User: The target is a rhodanese domain-containing protein from Planctomycetota, possibly just one domain of it.

Target sequence: MKRMQKVTRIVGLCLVATIGLTGCAAQDGPPITEVKSAAALQEQMAAGVMVIHALDAEHYAKGHVPGAINIDYEKMTPEMLPAEKNKPMVFYCAGGMCPVGRMAANKARSWGYTNVSVYEGGIKDWRAAGMNVEYGSEPRP

Starting minibinder, 63 residues: NQARRDRLEKKFSRKFKRYAWLFYPDNPEEHREEWRRMFREMTEFLRKNGLYDLLEYILRNAQ

In silico complex, binder last:
Amino acid sequence: MKRMQKVTRIVGLCLVATIGLTGCAAQDGPPITEVKSAAALQEQMAAGVMVIHALDAEHYAKGHVPGAINIDYEKMTPEMLPAEKNKPMVFYCAGGMCPVGRMAANKARSWGYTNVSVYEGGIKDWRAAGMNVEYGSEPRP
Amino acid sequence: NQARRDRLEKKFSRKFKRYAWLFYPDNPEEHREEWRRMFREMTEFLRKNGLYDLLEYILRNAQ
Repeated sequence: MKRMQKVTRIVGLCLVATIGLTGCAAQDGPPITEVKSAAALQEQMAAGVMVIHALDAEHYAKGHVPGAINIDYEKMTPEMLPAEKNKPMVFYCAGGMCPVGRMAANKARSWGYTNVSVYEGGIKDWRAAGMNVEYGSEPRP
Repeated sequence: NQARRDRLEKKFSRKFKRYAWLFYPDNPEEHREEWRRMFREMTEFLRKNGLYDLLEYILRNAQ
């Protein structure tokens, strides 16, 4: 049931799309998705998502999402991220108006990571939801 | 250029770290003056340096 009219329209647009496709050898990953609640983050954590605290170690030690690792945005390099580009990752920071988690997520996207999310509510939302908080400078396994 | 953007974002992150403790308060009303100072300093930095996407983000999420 696929009809020629779709092919005709696609041919006209494909000239433009083909040019765009051939021009991107080192392309950003897909757009960042948003984790909209602590409950949604918990579900992804149960599925094995890597959770990344994007502020400095001092703030990480004052409370972080259980099992989160700390990668300070100022020091972040591709070598600190998984070699596997499709590994699911969620970045977060303090929450509210803290853009550093999104900044870190965008940096990862610029390195070709394909499964990047941000938890905009951050540690503020996590605490407000009554979730467990870990403390100290090291993640718990 | 991208290198300039990267340097400004790192500088922004460094400035924000000084205020990040405000997001861990047991009593946020106790620190209203510090919240206003942070908001003014952060938004003014972003505006002055043309980081309007981050400025819009902050304004939208400052609730």

What is the site like?

Expert: The target offers a largely nonpolar stretch from A94 to V100, with Y73 and M103 nearby, along with H59 and charged residues such as D72, E74 and K124. The binder's first helix runs along the site, while its second and third meet the target around M97. All structures and binding changes here come from computational prediction rather than lab measurement. Each mutant is compared with the parent sequence, the leading binder at that point.

User: If L54→E and N61→L were made in the binder, would binding suffer?

Expert: Yes, predicted binding would suffer badly, and the mutant cannot be placed reliably on the target. In the parent, helix 3 sets L54 against the target's M103, while N61 only grazes its G96 and M97. A charge at the greasy L54 contact may be costly, but neither swap is tested alone.

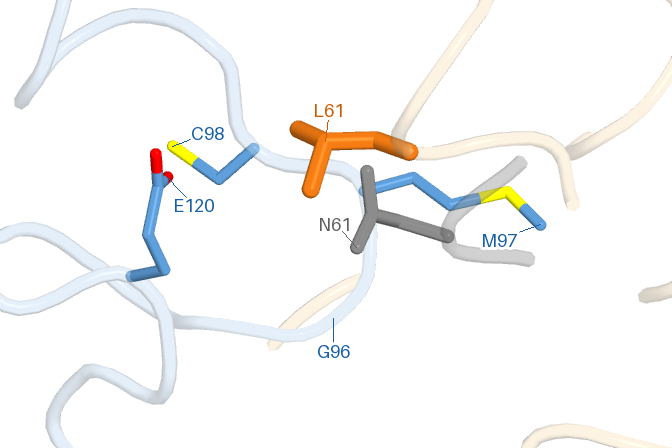
N61→L near target G96, M97, C98 and E120, with the old side chain gray, the new one orange and target residues blue. Each close-up shows one of several predicted models, with close polar atoms joined by dashes; the text follows the consensus of the predictions, so the two can differ.

User: Would E9→D likely compromise the binder's hold?

Expert: Unlikely; the predicted hold stays about the same. The shorter acid in helix 1 still touches the target's Y73 and M103 but loses the hydrogen bond to Y73, suggesting that bond adds little.

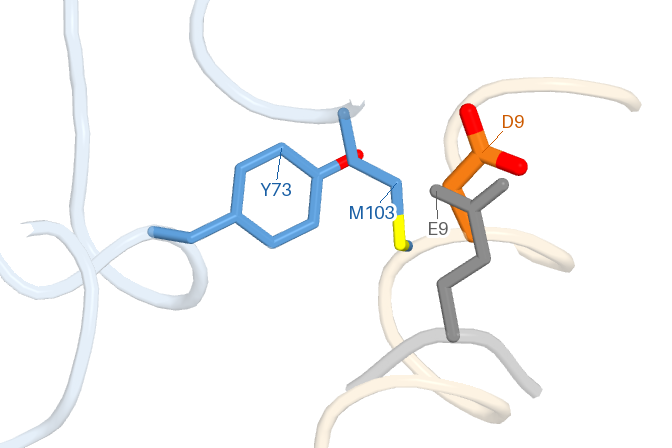
E9→D with target Y73 and M103.

User: Would I58→D tighten or loosen the grip?

Expert: Neither, by prediction. Aspartate keeps this helix 3 position in contact with the target's M97, although binder F23 and M38 lose theirs. Isoleucine appears dispensable here.

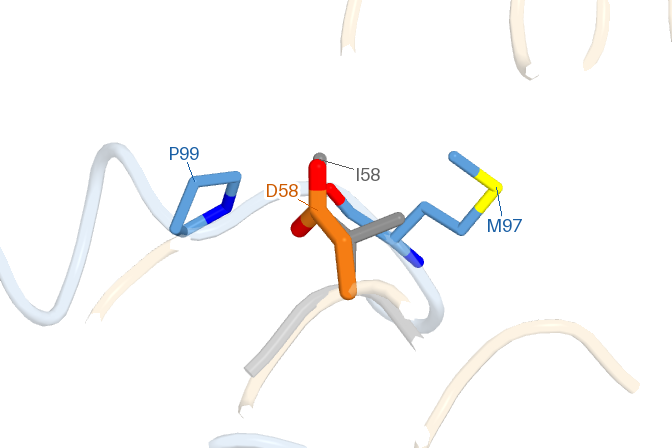
I58→D with target M97 and P99.

User: If F39→V were made, would binding suffer?

Expert: No, it is expected to hold steady. Valine in helix 2 still reaches the target's M97, so a smaller nonpolar group seems sufficient.

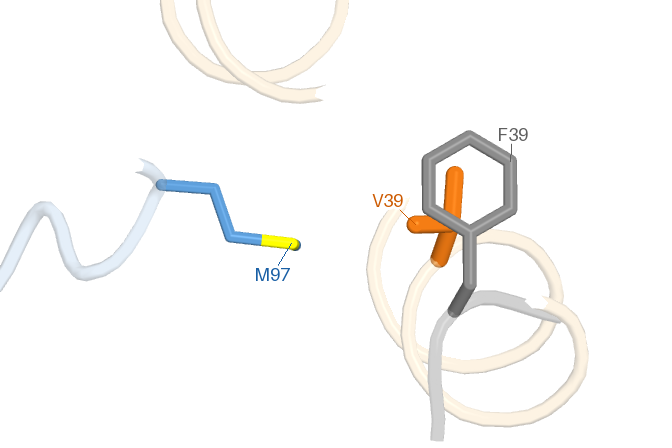
F39→V with target M97.

User: Would D6→T with F16→I compromise the hold?

Expert: Unlikely; the modelled hold is much the same. In helix 1, threonine gives up D6's salt bridge to the target's K107, and position 16 trades the target's L55 and C98 for P99 and V100. Either both changes are minor or they cancel.

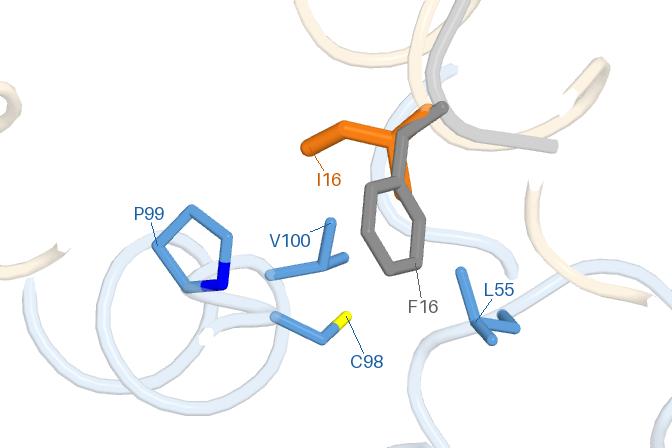
F16→I with target L55, C98, P99 and V100.

User: Would A62→Q tighten or loosen the grip?

Expert: Neither, the prediction says. This loop alanine only brushes the target's M97, and glutamine finds no lasting partner. The parent is still the starting sequence.

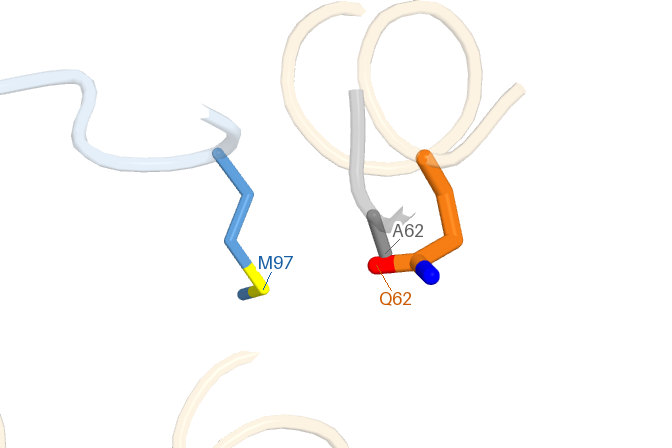
A62→Q with target M97.

User: If A20→L were made, would binding suffer?

Expert: No, predicted binding would improve greatly, and this mutant becomes the parent. Alanine in helix 1 touches the target's H59, while leucine also reaches its L55. Elsewhere, binder S13 gains a hydrogen bond to target E74, binder K17 a salt bridge to target D56, and binder Y57 a hydrogen bond to the target's C98 backbone. Both the added nonpolar contact and these adjustments may contribute.

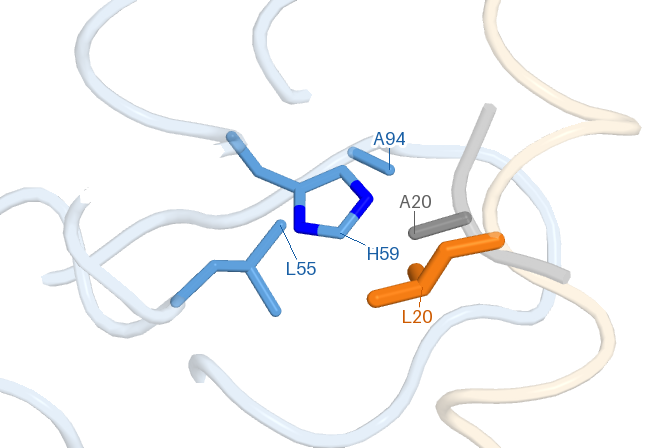
A20→L with target L55, H59 and A94.

User: Would Y57→F compromise the hold?

Expert: Unlikely; the computed hold barely changes. Without its hydroxyl, this helix 3 residue loses the bond to the target's C98 backbone and the contact with R102, but the ring lies against M97, C98, P99 and E120. The ring probably matters more than the hydroxyl.

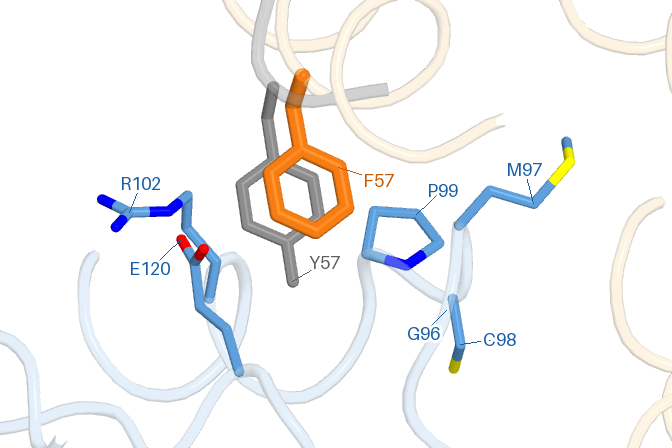
Y57→F with target G96, M97, C98, P99, R102 and E120.

User: Would I58→E tighten or loosen the grip?

Expert: Neither, in the prediction, though the binder shifts. Glutamate keeps the target's M97 and loses P99. Binder E9 leaves target Y73 for a salt bridge with R102, and binder D6 parts from target K107. The gains and losses may balance.

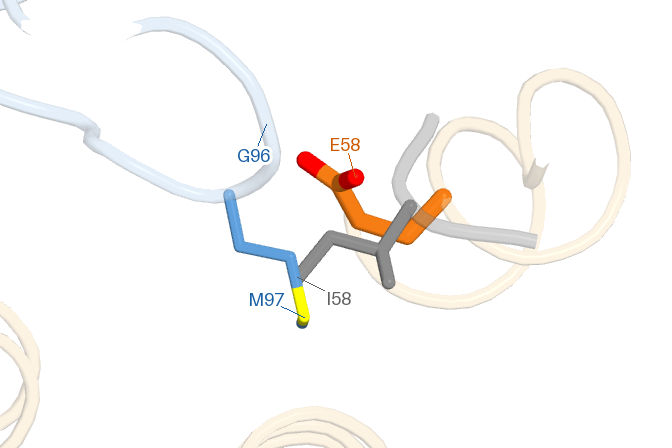
I58→E with target G96 and M97, the old binder overlaid on the new pose.

User: If F16→M and P28→E were made, would binding suffer?

Expert: No, it is predicted to improve, and both swaps enter the parent. Methionine keeps the target's C98 but drops P99. In the binder's loop, P28 has no regular partner, whereas glutamate forms a salt bridge with the target's K124. Binder M42 also reaches target M97. The charge pairing is a plausible benefit, but the swaps cannot be credited separately.

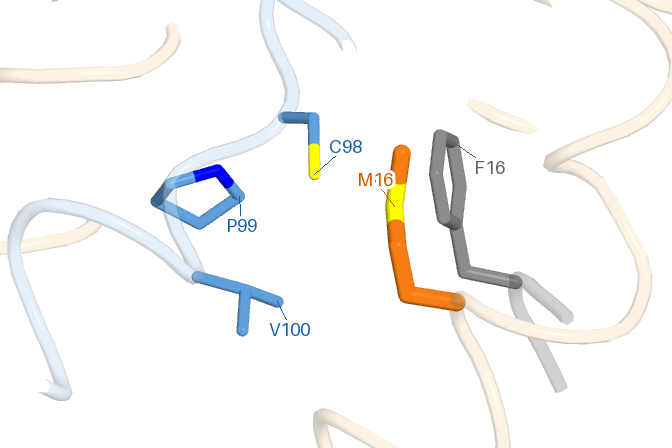
F16→M with target C98, P99 and V100.

User: Would L20→Q with Y24→H compromise the hold?

Expert: Yes, the predicted hold weakens. Glutamine exchanges leucine's packing against the target's L55 and H59 for a backbone hydrogen bond with H59. Loop residue Y24 touches target K62, and histidine adds target E58 and H59. However, binder M16 and M42 lose target C98 and M97, respectively. Reduced nonpolar contact may be the cost, with either swap responsible.

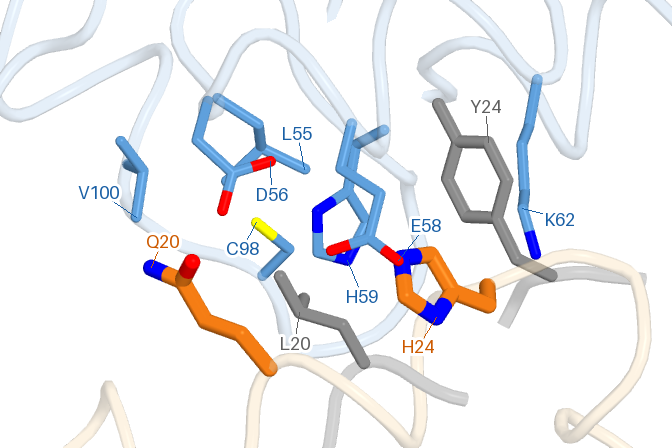
Y24→H and L20→Q with target L55, D56, E58, H59, K62, C98 and V100.

User: Would L20→A with L46→A tighten or loosen the grip?

Expert: Tighten it, by prediction, so both are carried forward. Position 20 returns to alanine, keeping the target's H59 and losing L55. Position 46, in helix 2, has no lasting target contact either way. Binder K10 and R14 regain target E74, R14 through a salt bridge, while binder K17 loses its bridge to target D56.

Given leucine's earlier benefit, the contacts don't readily explain this. L46→A might change how the helices settle, or leucine's value may depend on the surrounding sequence.

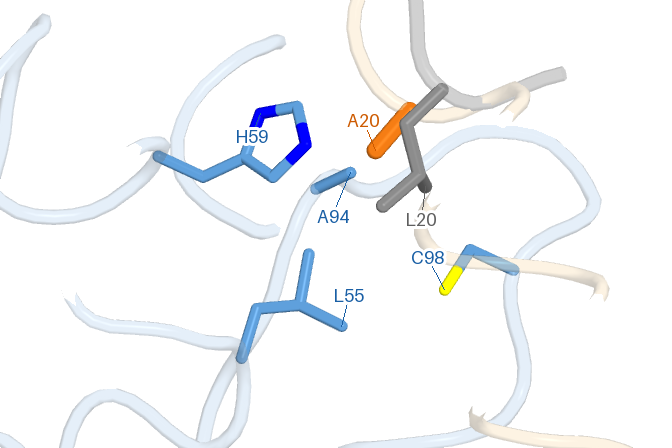
L20→A with target L55, H59, A94 and C98.

User: If E9→L were made, would binding suffer?

Expert: No, modelled binding would improve, making this the parent. Leucine loses the hydrogen bond to the target's Y73 but still nestles against Y73 and M103, with other contacts unchanged. An aromatic ring and a methionine probably suit an aliphatic neighbour better than an acid, which fits the earlier indifference to aspartate.

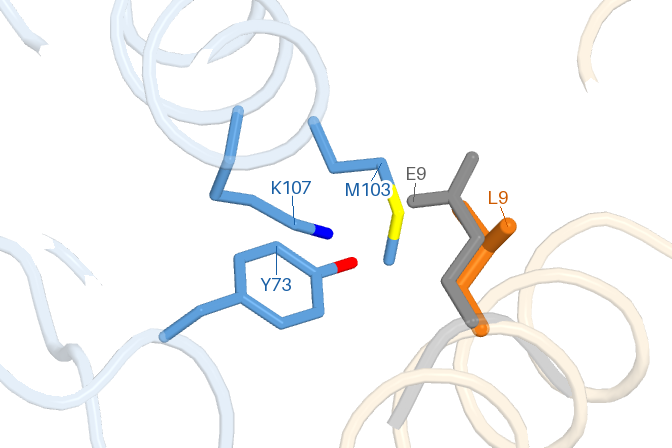
E9→L with target Y73, M103 and K107.

User: Would L9→K with I58→W compromise the hold?

Expert: Yes, severely, according to the prediction. Lysine still touches the target's Y73 and M103, but brings charge back to that patch. Tryptophan keeps target M97 and adds P99. Meanwhile, binder F12 loses target M103, and binder Y24 loses target H59 and K62. The charge, the bulk or both could be unsettling the fit.

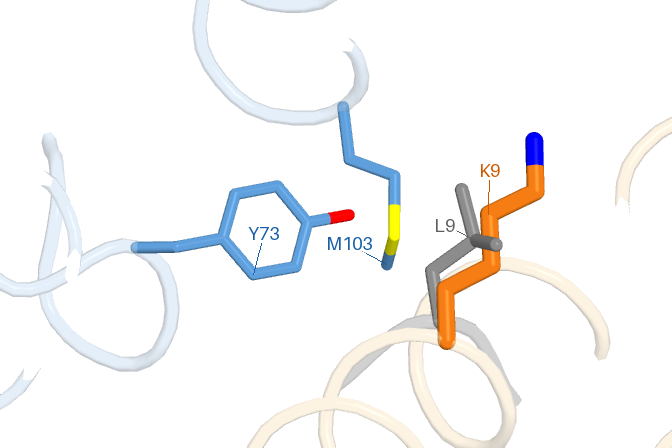
L9→K with target Y73 and M103.

User: Would L9→F with Y57→R tighten or loosen the grip?

Expert: Loosen it, by a large predicted margin. Phenylalanine keeps the target's Y73 and M103. Y57 lies across the target's M97, C98, P99, R102 and E120 and hydrogen-bonds to E120, but arginine retains only R102, another positive charge. Repulsion and lost packing are the likelier explanation, though phenylalanine may contribute.

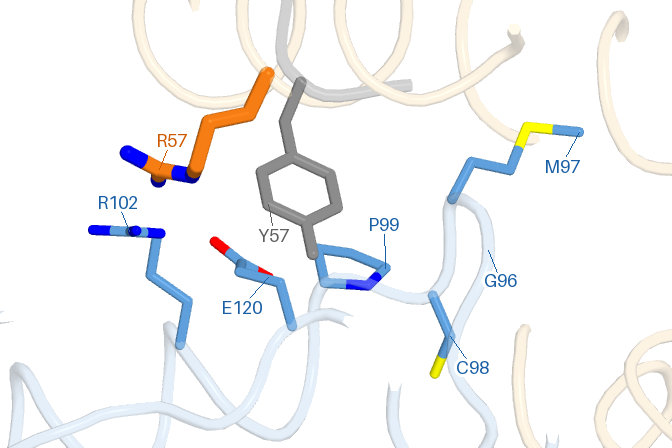
Y57→R with target G96, M97, C98, P99, R102 and E120.

User: If M38→P were made, would binding suffer?

Expert: Yes, it is expected to suffer greatly. M38 rests against the target's M97, which proline hardly reaches, and binder M42 loses M97 too. Proline cannot donate a backbone hydrogen bond, so it probably distorts helix 2 as well as removing a contact.

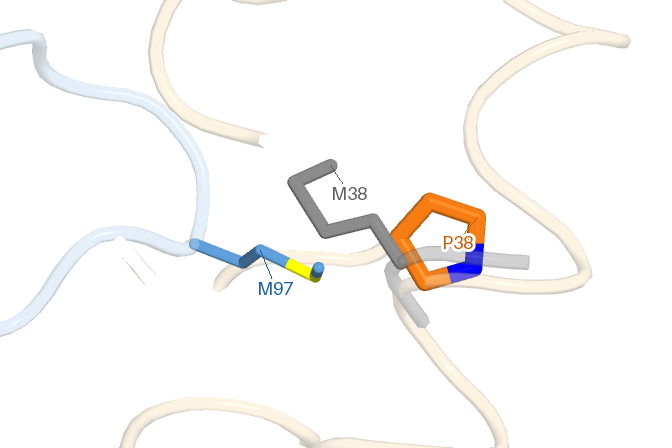
M38→P with target M97.

User: Would P25→T compromise the hold?

Expert: Yes, the computed hold weakens. This loop proline sits against the target's R127, which threonine only skims. Its rigid ring may also shape the turn after helix 1.

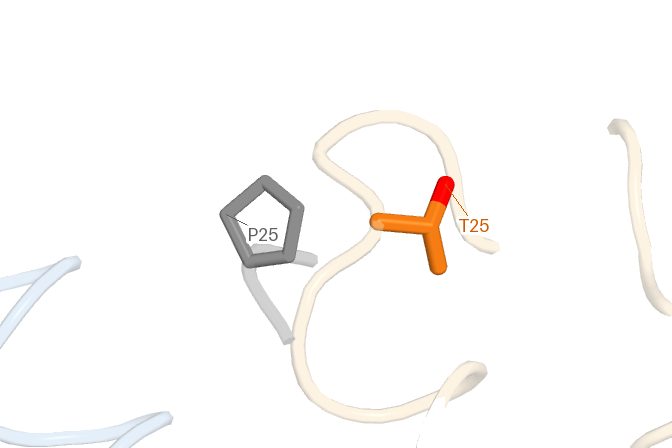
P25→T with the old binder overlaid on the new pose and no target residue near enough to draw.

User: Would K10→N with K17→R tighten or loosen the grip?

Expert: Loosen it, in the prediction. In helix 1, asparagine still touches the target's E74 but lacks lysine's complementary charge. Arginine keeps the contact with target D56 and the salt bridges to D72 and E74, adding a backbone hydrogen bond with H59. Elsewhere, binder D6 loses target K107, and binder Y24 loses target H59. The local contacts mostly survive, so the cause is unclear.

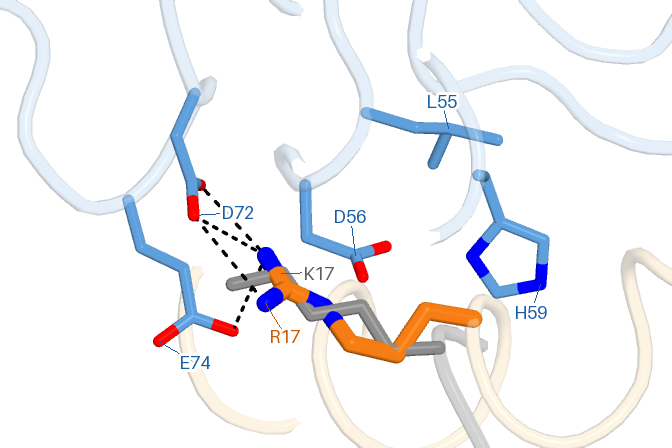
K17→R with target L55, D56, H59, D72 and E74.

User: If F12→D and A20→Q were made, would binding suffer?

Expert: Yes, predicted binding would fall sharply. F12 in helix 1 covers the target's P99 and M103, whereas aspartate only brushes Y73 and M103. Glutamine replaces alanine's packing against target H59 with backbone hydrogen bonds involving D56 and H59. The binder shifts, and its L9 leaves target Y73 and M103. Exchanging a nonpolar ring for a charge probably hurts, though the earlier mutant with Q20 also fares worse.

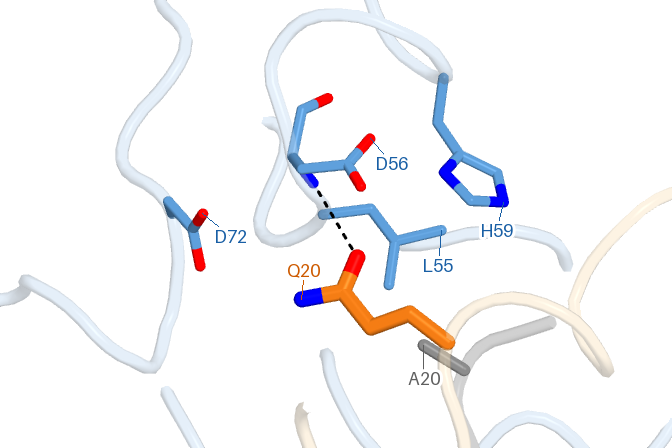
A20→Q with target L55, D56, H59 and D72, the old binder overlaid on the new pose.

User: Which design comes out best, and what does this target want?

Expert: The best carries E9→L, F16→M, P28→E and L46→A, with position 20 back at alanine. It is predicted to bind far better than the start, with a confidently modelled interface.

Final sequence: NQARRDRLLKKFSRKMKRYAWLFYPDNEEEHREEWRRMFREMTEFARKNGLYDLLEYILRNAQ

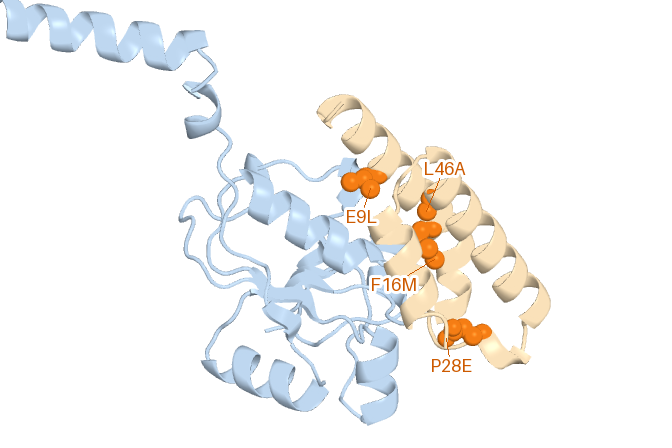
The final complex, with the target pale blue, the binder pale orange and side chains differing from the start as orange spheres.

The predictions favor nonpolar coverage of the target's Y73, P99 and M103 by binder L9, F12 and L54, with direct evidence for leucine at 9. They favor an aromatic ring at binder position 57, and an intact helix 2 presenting W35, M38, F39 and M42 to the target's M97. Binder position 20, beside target H59, does well with alanine or leucine, depending on context.

Around that core, the favored design pairs binder R14 and K17 with the target's acidic E74 and D72, and binder E28 with target K124. It also keeps binder Y24 by target H59 and binder P25 against target R127. Smaller or acidic replacements are tolerated in places, namely valine at binder position 39 and either acid at 58.

The predictions argue against proline at binder position 38 and threonine at 25. They also disfavor charges at 12 and 54, lysine at 9, glutamine at 20, tryptophan at 58, and arginine at 57 facing the target's R102, although each of these warnings rests on paired swaps.